The target is a GOLD domain-containing protein from Leeuwenhoekiella: MKIKTLFLIFSAFIAFSCDSISKTTTEESEECIKIETAYVSEVTGELEIEAGSTLDLTVSFPVMSGCGRFNEFKESVSGKTITIEVEAIYEGCICTMDIPIRTTTYAFKPSEKGDYTLKFKSSDSDYIEKTITVN

The starting binder is a nanobody, numbered sequentially along its chain: QWQLVESGGGLVQAGGSLRLSCTASGFTFSKYMMGWYRQTAGNEREWVAFIFTRGTELYADSVKGRFTISRDNAKNTVYLQMNSLKPEDTAVYYCAAQFSVPDSEPHWGQGTPVTVSS

Here is the predicted structure of the unmutated complex.
């Protein structure tokens, strides 16, 4: 490995005149990014679609500060039942202490006909369920 | 015209309890997320507890296990049960109603003062 490791240790002497900058750089990753499950508050959209088409559902979820935004969906599939969680990411060390409502799109792309149950996690133990008819 | 009216604030000793109430009118209460914020002098208002239209409860870390939010849609009322109160809980408590869409502005109550003496 090249001399990159020495680069950080050498900064110890310069840090005595720039110590606040060095400490800020060292701590940047520790307190400023958090990933949490967000509870779904509302799901809207059509409940009927043709097989092979895409259905777009609008998913609303409150976040616990102004720094929160959509990260990704976490899915678990069992037959025609799909359990969906929203994962939110919080970036920033200084955030407004409010409950903003965010939206994201869940794209449902079934290939088989039948009734699907989409379960959106709305609490630790509860779900918003949508029955989608695929013709 | 909408209205939010808070009640139940007052002076209480540390370790004591208070129950705040907020009664709503002028909007469809069951379609709003309801919450409590608090504010001390010179600081920004911060959320304390929130309850979704479907009953899901959220709490700020500083109050988890001590405060309980609930709602009664038949009475258009949201409650905050505050137990094991600390001097740090001293604030003006505001009721808030928030529609579950991004562009909505919260409806704010006038506030009810809570003082926790040591």
């Amino acid at each position: 490995m090249k001399i990159k490791t020495l680069f950080l240790i050498f900064s110890a002497f310069i840090a005595f005149s720039c110590d606040s900058i060095s400490k800020t750089t060292t701590e940047e990753s520790e307190e400023c990014i958090k990933i949490e499950t967000a509870y779904v508050s509302e799901v809207t959209g059509e409940l009927e679609i043709e097989a092979g088409s895409t259905l777009d559902l609008t998913v609303s979820f409150p976040v616990m500060s102004g720094c929160g935004r959509f990260n990704e969906f976490k899915e678990s599939v069992s037959g025609k039942t799909i359990t969906i969680e929203v994962e939110a990411i919080y970036e920033g060390c200084i955030c407004t202490m409010d409950i903003p409502i965010r939206t994201t799109t869940y794209a449902f792309k079934p290939s088989e006909k039948g009734d699907y149950t989409l379960k959106f996690k709305s609490s630790d133990s509860d779900y918003i369920e949508k029955t989608i008819t695929v013709n | 015209q909408w209205q939010l009216v808070e009640s139940g604030g007052g002076l209480v000793q540390a370790g004591g309890s208070l129950r705040l109430s907020c009664t709503a009118s002028g909007f469809t209460f069951s379609k709003y997320m309801m919450g409590w914020y608090r504010q001390t002098a010179g600081n920004e208002r911060e959320w304390v507890a929130f309850i979704f239209t479907r009953g899901t409860e959220l709490y700020a870390d500083s109050v988890k296990g001590r405060f309980t939010i609930s709602r009664d849609n038949a009475k258009n009322t949201v409650y905050l049960q505050m137990n094991s109160l600390k001097p740090e809980d001293t604030a003006v408590y505001y009721c808030a109603a928030q529609f579950s869409v991004p562009d909505s502005e919260p409806h704010w109550g006038q506030g009810t003062p809570v003082t926790v003496s040591s």

All structures and binding outcomes described here are computed predictions, not measurements.

We begin with R54L/F99S/S100N. In the starting binder, our reference for comparison, R54 of CDR2 rests against target I128. In CDR3, F99 grazes target I101 and S100 hydrogen-bonds to target E42. In this binder, the three mutations leave predicted binding about the same. L54 still meets I128 and S99 still grazes I101, while N100 trades the hydrogen bond for light contacts. None of the three original side chains seems essential, and the reference stays as it is.

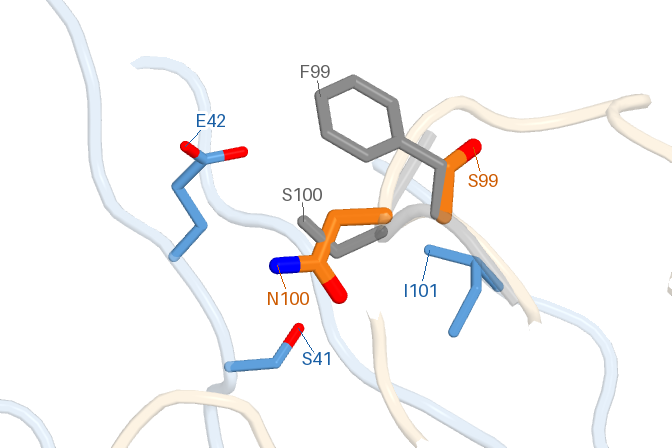
S100N and F99S near target S41, E42 and I101, with old side chains in gray, new ones in orange and target residues in blue. Here and below, any dashes link polar atoms that lie close in one sampled model; the text counts only contacts that most of the models share.

The binder is next altered by V101F, at a CDR3 valine that only brushes target I101. Its predicted grip is thereby loosened, and no reliable pose emerges. The loop may lack room for an aromatic ring here.

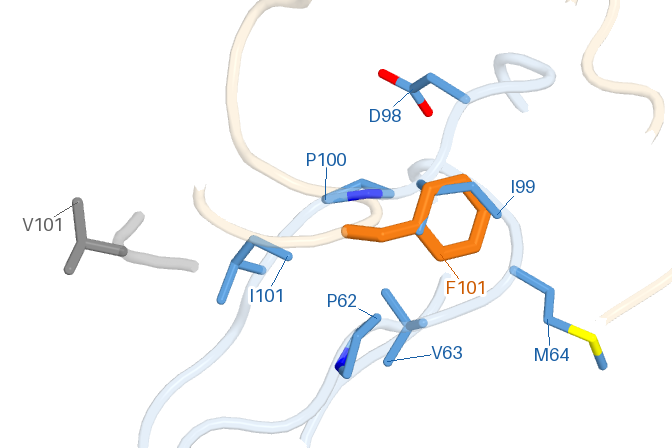
V101F laid onto the reference pose, near target P62, M64, I99 and I101.

Binder F50, in CDR2, lies against target I99. Grafting F50N onto the reference loosens its modelled grip. The variant cannot be placed with confidence, but a small polar amide is probably a poor substitute for a ring covering a hydrophobic side chain.

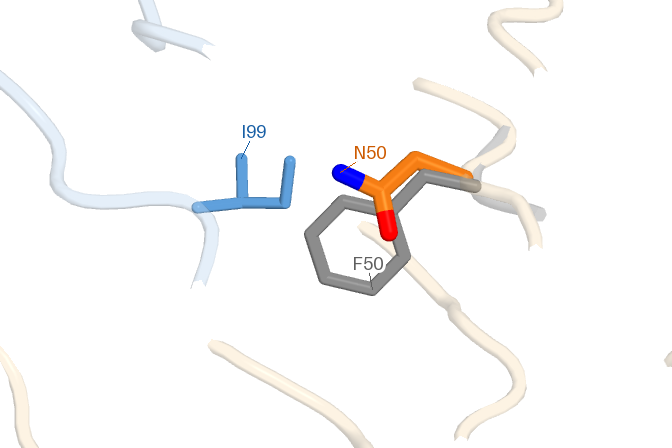
F50N laid onto the reference pose, beside target I99.

F50L/S100A/P102K changes that same ring, the serine bonded to target E42, and a CDR3 proline that sits on target T103. Together, these mutations reduce predicted binding. With three contacts disturbed and no dependable pose, we cannot assign the loss to any one.

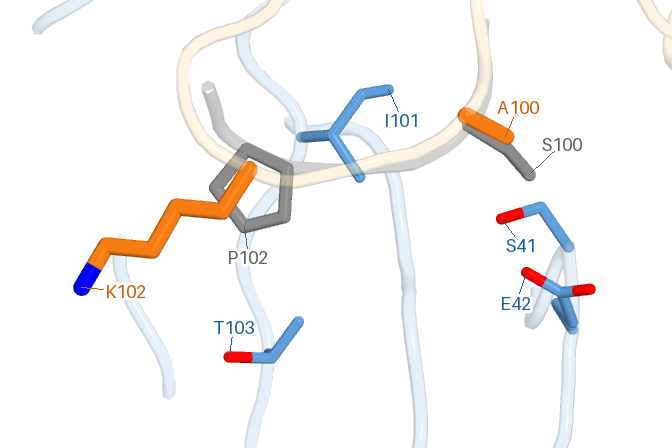
S100A and P102K with target S41, E42, I101 and T103.

Now the binder is altered by T53S/P102V, replacing a CDR2 threonine that skims target S41 and the proline on target T103. Its computed hold weakens, and its placement is uncertain. Valine keeps a small hydrocarbon side chain but gives up proline's backbone constraint, so the loop may shift, though T53S could also contribute.

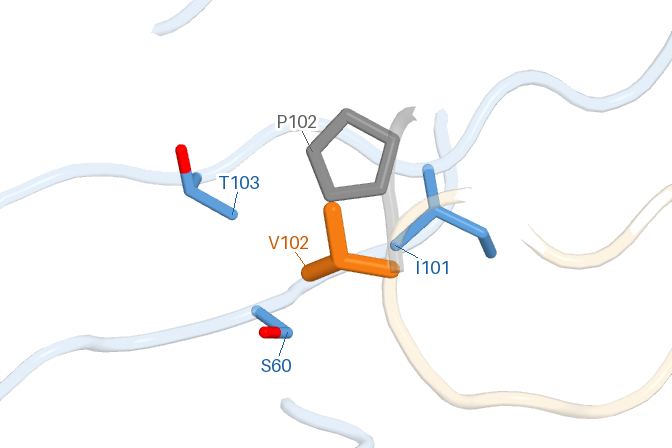
P102V with target S60, I101 and T103.

P102F changes the proline on target T103 by itself. Grafting it onto the reference loosens the predicted grip and leaves no trustworthy pose. A plausible reading is that a bulky ring fits poorly where CDR3 meets this target strand.

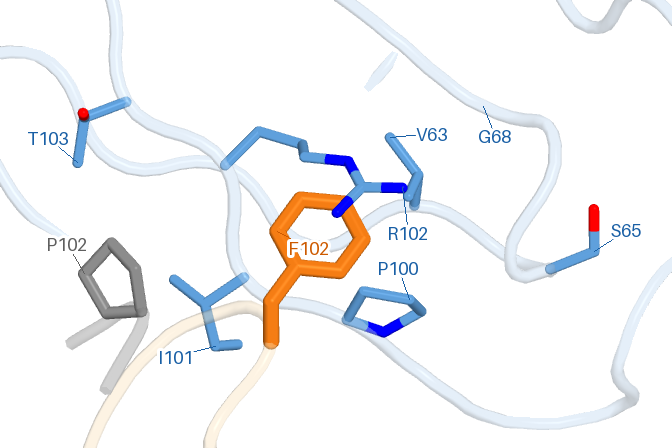
P102F laid onto the reference pose, near target P100, I101, R102 and T103.

F50R returns to the ring that covers target I99. In this binder, the mutation is predicted to reduce binding. The new contacts cannot be read reliably, but arginine would bring a charge to a hydrophobic spot, where shedding its water is likely to be costly.

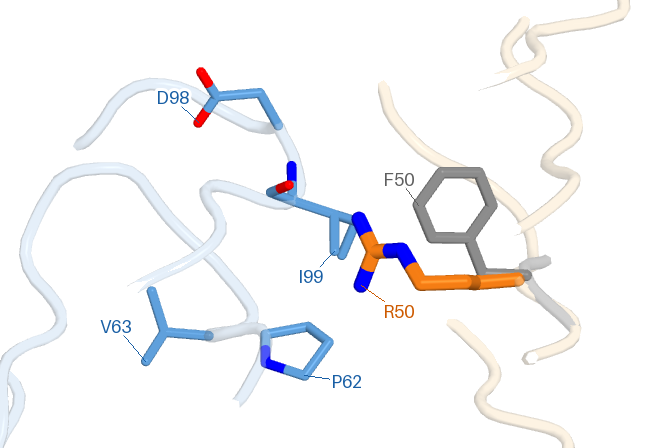
F50R laid onto the reference pose, with target P62, V63, D98 and I99.

R54N/P102Q puts amides in place of the binder residues resting on target I128 and T103. The modelled grip is thereby loosened, with no settled pose. An earlier variant tolerates the loss of R54, which casts some suspicion on P102Q, but the leucine used there offers hydrophobic contact that asparagine may not.

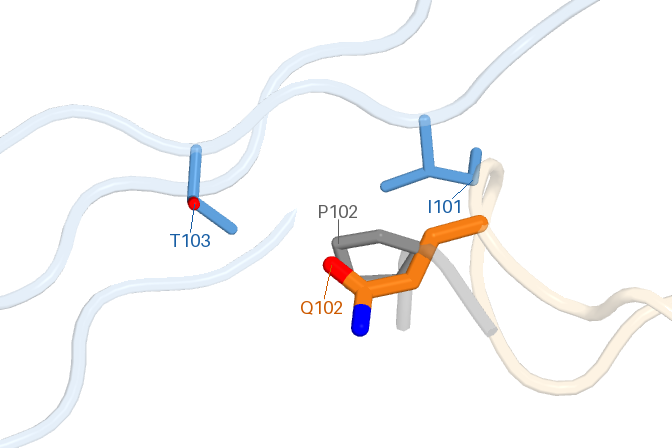
P102Q laid onto the reference pose, beside target I101 and T103.

F50H/F99M replaces two binder phenylalanines, the first against target I99 and the second just reaching target I101. Grafting the pair onto the reference weakens its expected hold and leaves the pose in doubt. Histidine is aromatic but smaller and more polar, so it may cover I99 poorly; the effect of F99M is not isolated.

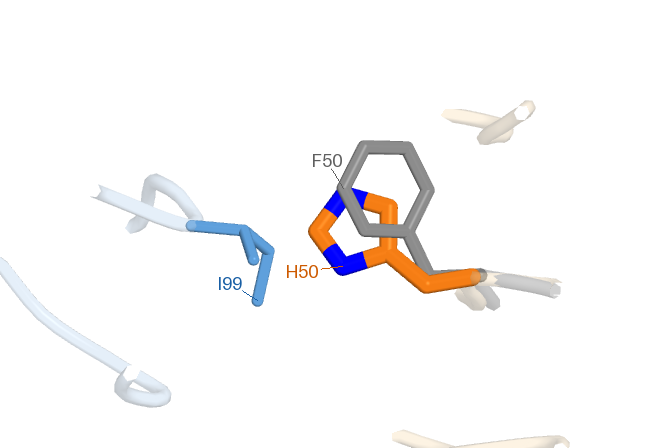
F50H laid onto the reference pose, next to target I99.

Consider T53L/T56H/V101Y. Binder T53 and V101 lightly touch target S41 and I101, respectively, while T56 in CDR2 nestles against target Y39 and S123 and hydrogen-bonds to the backbone of S122. This combination reduces predicted binding and yields no convincing pose. All three side chains grow, so crowding is a reasonable guess, although we cannot locate it.

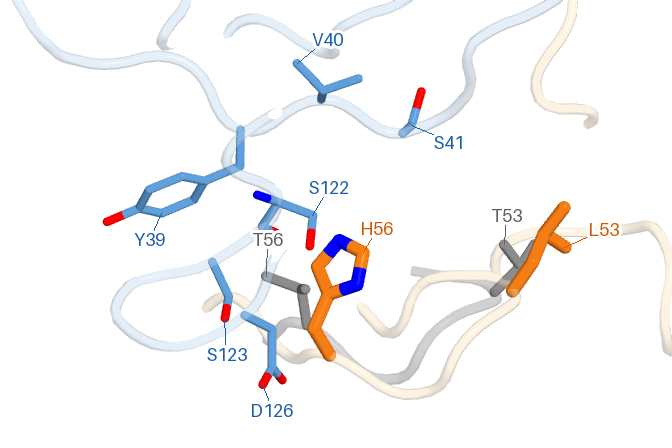
T56H and T53L with target Y39, S41, S122 and S123.

The binder is altered by L58Q, at a CDR2 leucine that leans on target Y39. Its predicted grip slackens. The geometry is unresolved, but a polar amide probably suits the tyrosine ring less well than leucine's hydrocarbon does. The starting binder is still the reference.

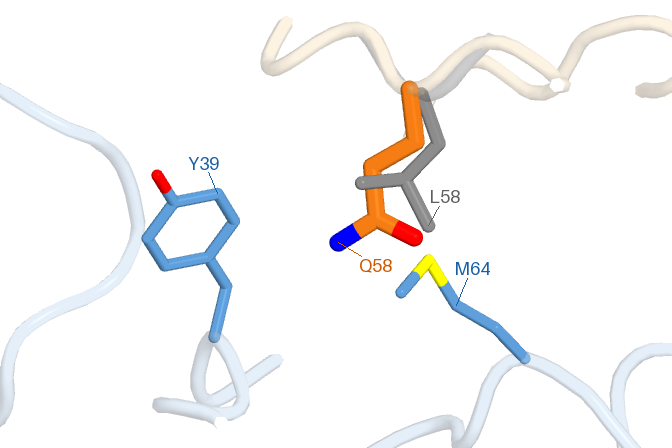
L58Q laid onto the reference pose, with target Y39 and M64.

Q98R/V101G changes two CDR3 residues. Binder Q98 hydrogen-bonds to the backbone of target I99 and lies against target I101, which binder V101 only brushes. Grafting the pair onto the reference greatly improves its predicted grip, and this variant becomes the reference.

Binder R98 keeps the backbone bond, presses on target I99 and forms a salt bridge with target D98. The backbone of binder G101 bonds to target E42. Elsewhere, framework Y37 gains a hydrogen bond to target D98, and binder L58 reaches target P62 and M64. Arginine plausibly complements the acidic target loop while glycine lets CDR3 approach more closely, but neither mutation can be credited alone.

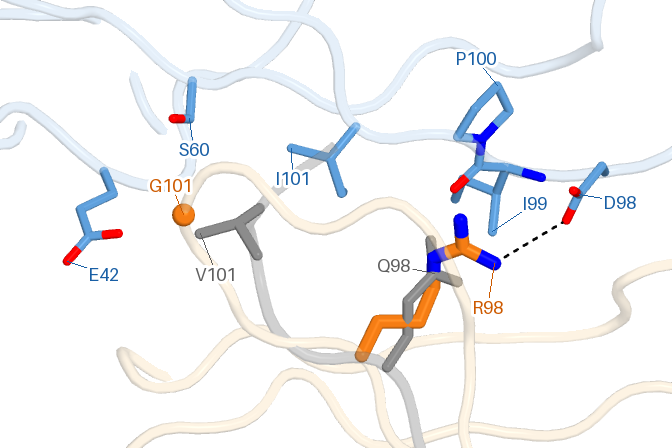
Q98R and V101G with target E42, D98, I99 and I101.

P102S replaces the proline on target T103, now with glycine as its neighbor. In this binder, the mutation boosts predicted binding and is carried forward. S102 itself only skims target I101 and T103. However, binder G101 gains a backbone hydrogen bond to target S60, and binder D103 settles against target I101 and bonds to its backbone. A small, less constrained residue may let the surrounding loop fit better. The earlier replacements here are larger and sit in a different loop sequence, so both size and context could matter.

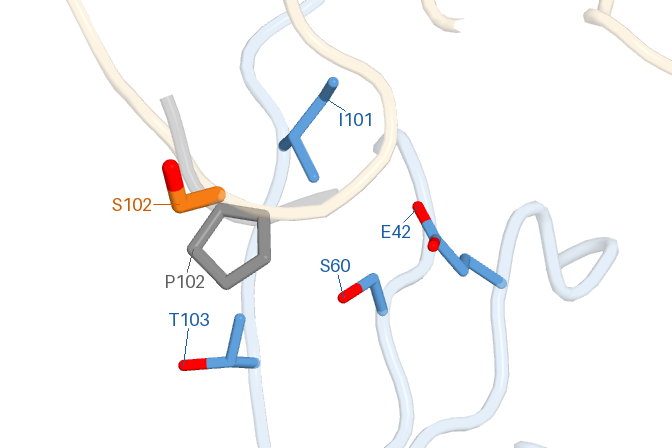
P102S with target E42, S60, I101 and T103.

The binder is then altered by L58Y, at the leucine touching target Y39 and M64. Its computed grip is thereby loosened, so leucine stays. Y58 keeps both contacts, but binder F52 loses its contact with target Y39, and binder D103 loses its bond to the backbone of target I101. The larger ring may nudge the binder out of alignment.

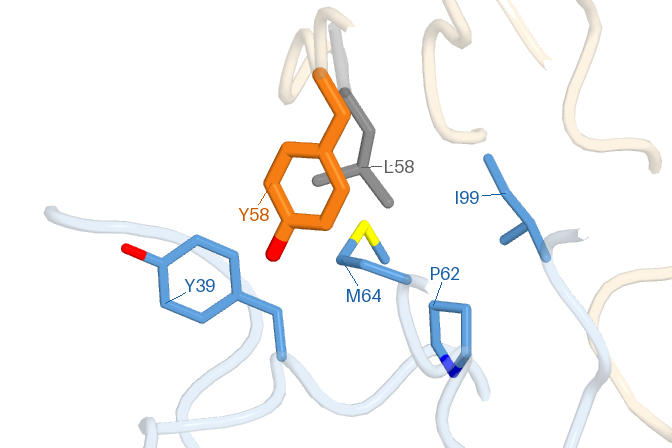
L58Y with target Y39, P62, M64 and I99.

T53G/S102N/D103G spans CDR2 and CDR3. Binder T53 grazes target S41, and S102 grazes target I101 and T103. Binder D103 lies on target I101, bonds to its backbone and forms a salt bridge with target R102. Grafting these mutations onto the reference improves its predicted grip, and all three are kept.

G53 makes no consistent contact, N102 brushes target S60 and T103, and G103 just reaches target I101. Binder F52 gains contact with target V40, while binder S100 meets target S41 and loses its bond to E42. These contacts do not readily explain the gain; perhaps the glycines relieve backbone strain.

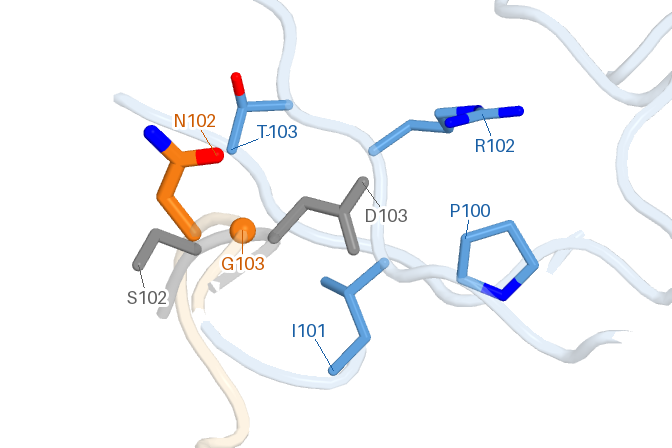
D103G and S102N with target P100, I101, R102 and T103.

The best design overall carries T53G/Q98R/V101G/P102N/D103G and is predicted to bind far better than the start, with a confidently modelled interface: QWQLVESGGGLVQAGGSLRLSCTASGFTFSKYMMGWYRQTAGNEREWVAFIFGRGTELYADSVKGRFTISRDNAKNTVYLQMNSLKPEDTAVYYCAARFSGNGSEPHWGQGTPVTVSS

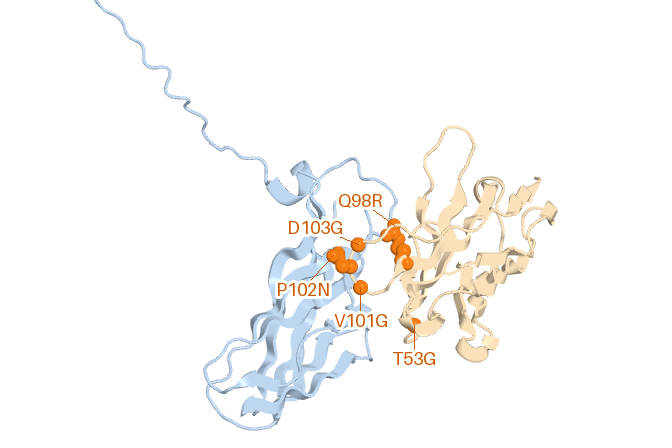
The whole final complex, with the target in pale blue, the binder in pale orange and side chains that differ from the start as orange spheres.

The predictions favor a binder that covers the target's hydrophobic surface. Binder F50 lies on target I99, F52 on Y39, V40, S41 and P62, and L58 on Y39, P62, M64 and I99. Every variant replacing F50 or L58 fares worse. Binder M33 and framework W47 extend this cover, with W47 also bonding to the target backbone at M64 and M97, although these two and F52 are never varied. Around that patch, the predictions favor arginine at binder position 98, joining Y37 against target D98, and retain the compact T56 bonded to the backbone of target S122.

In CDR3, they favor glycine at 101 and 103 and a small polar residue at 102, with another glycine at 53 in CDR2; among the favored mutations, only P102S is tested alone. They argue against polar or charged replacements at binder position 50, glutamine or tyrosine at 58, and aromatic bulk at 101 or 102.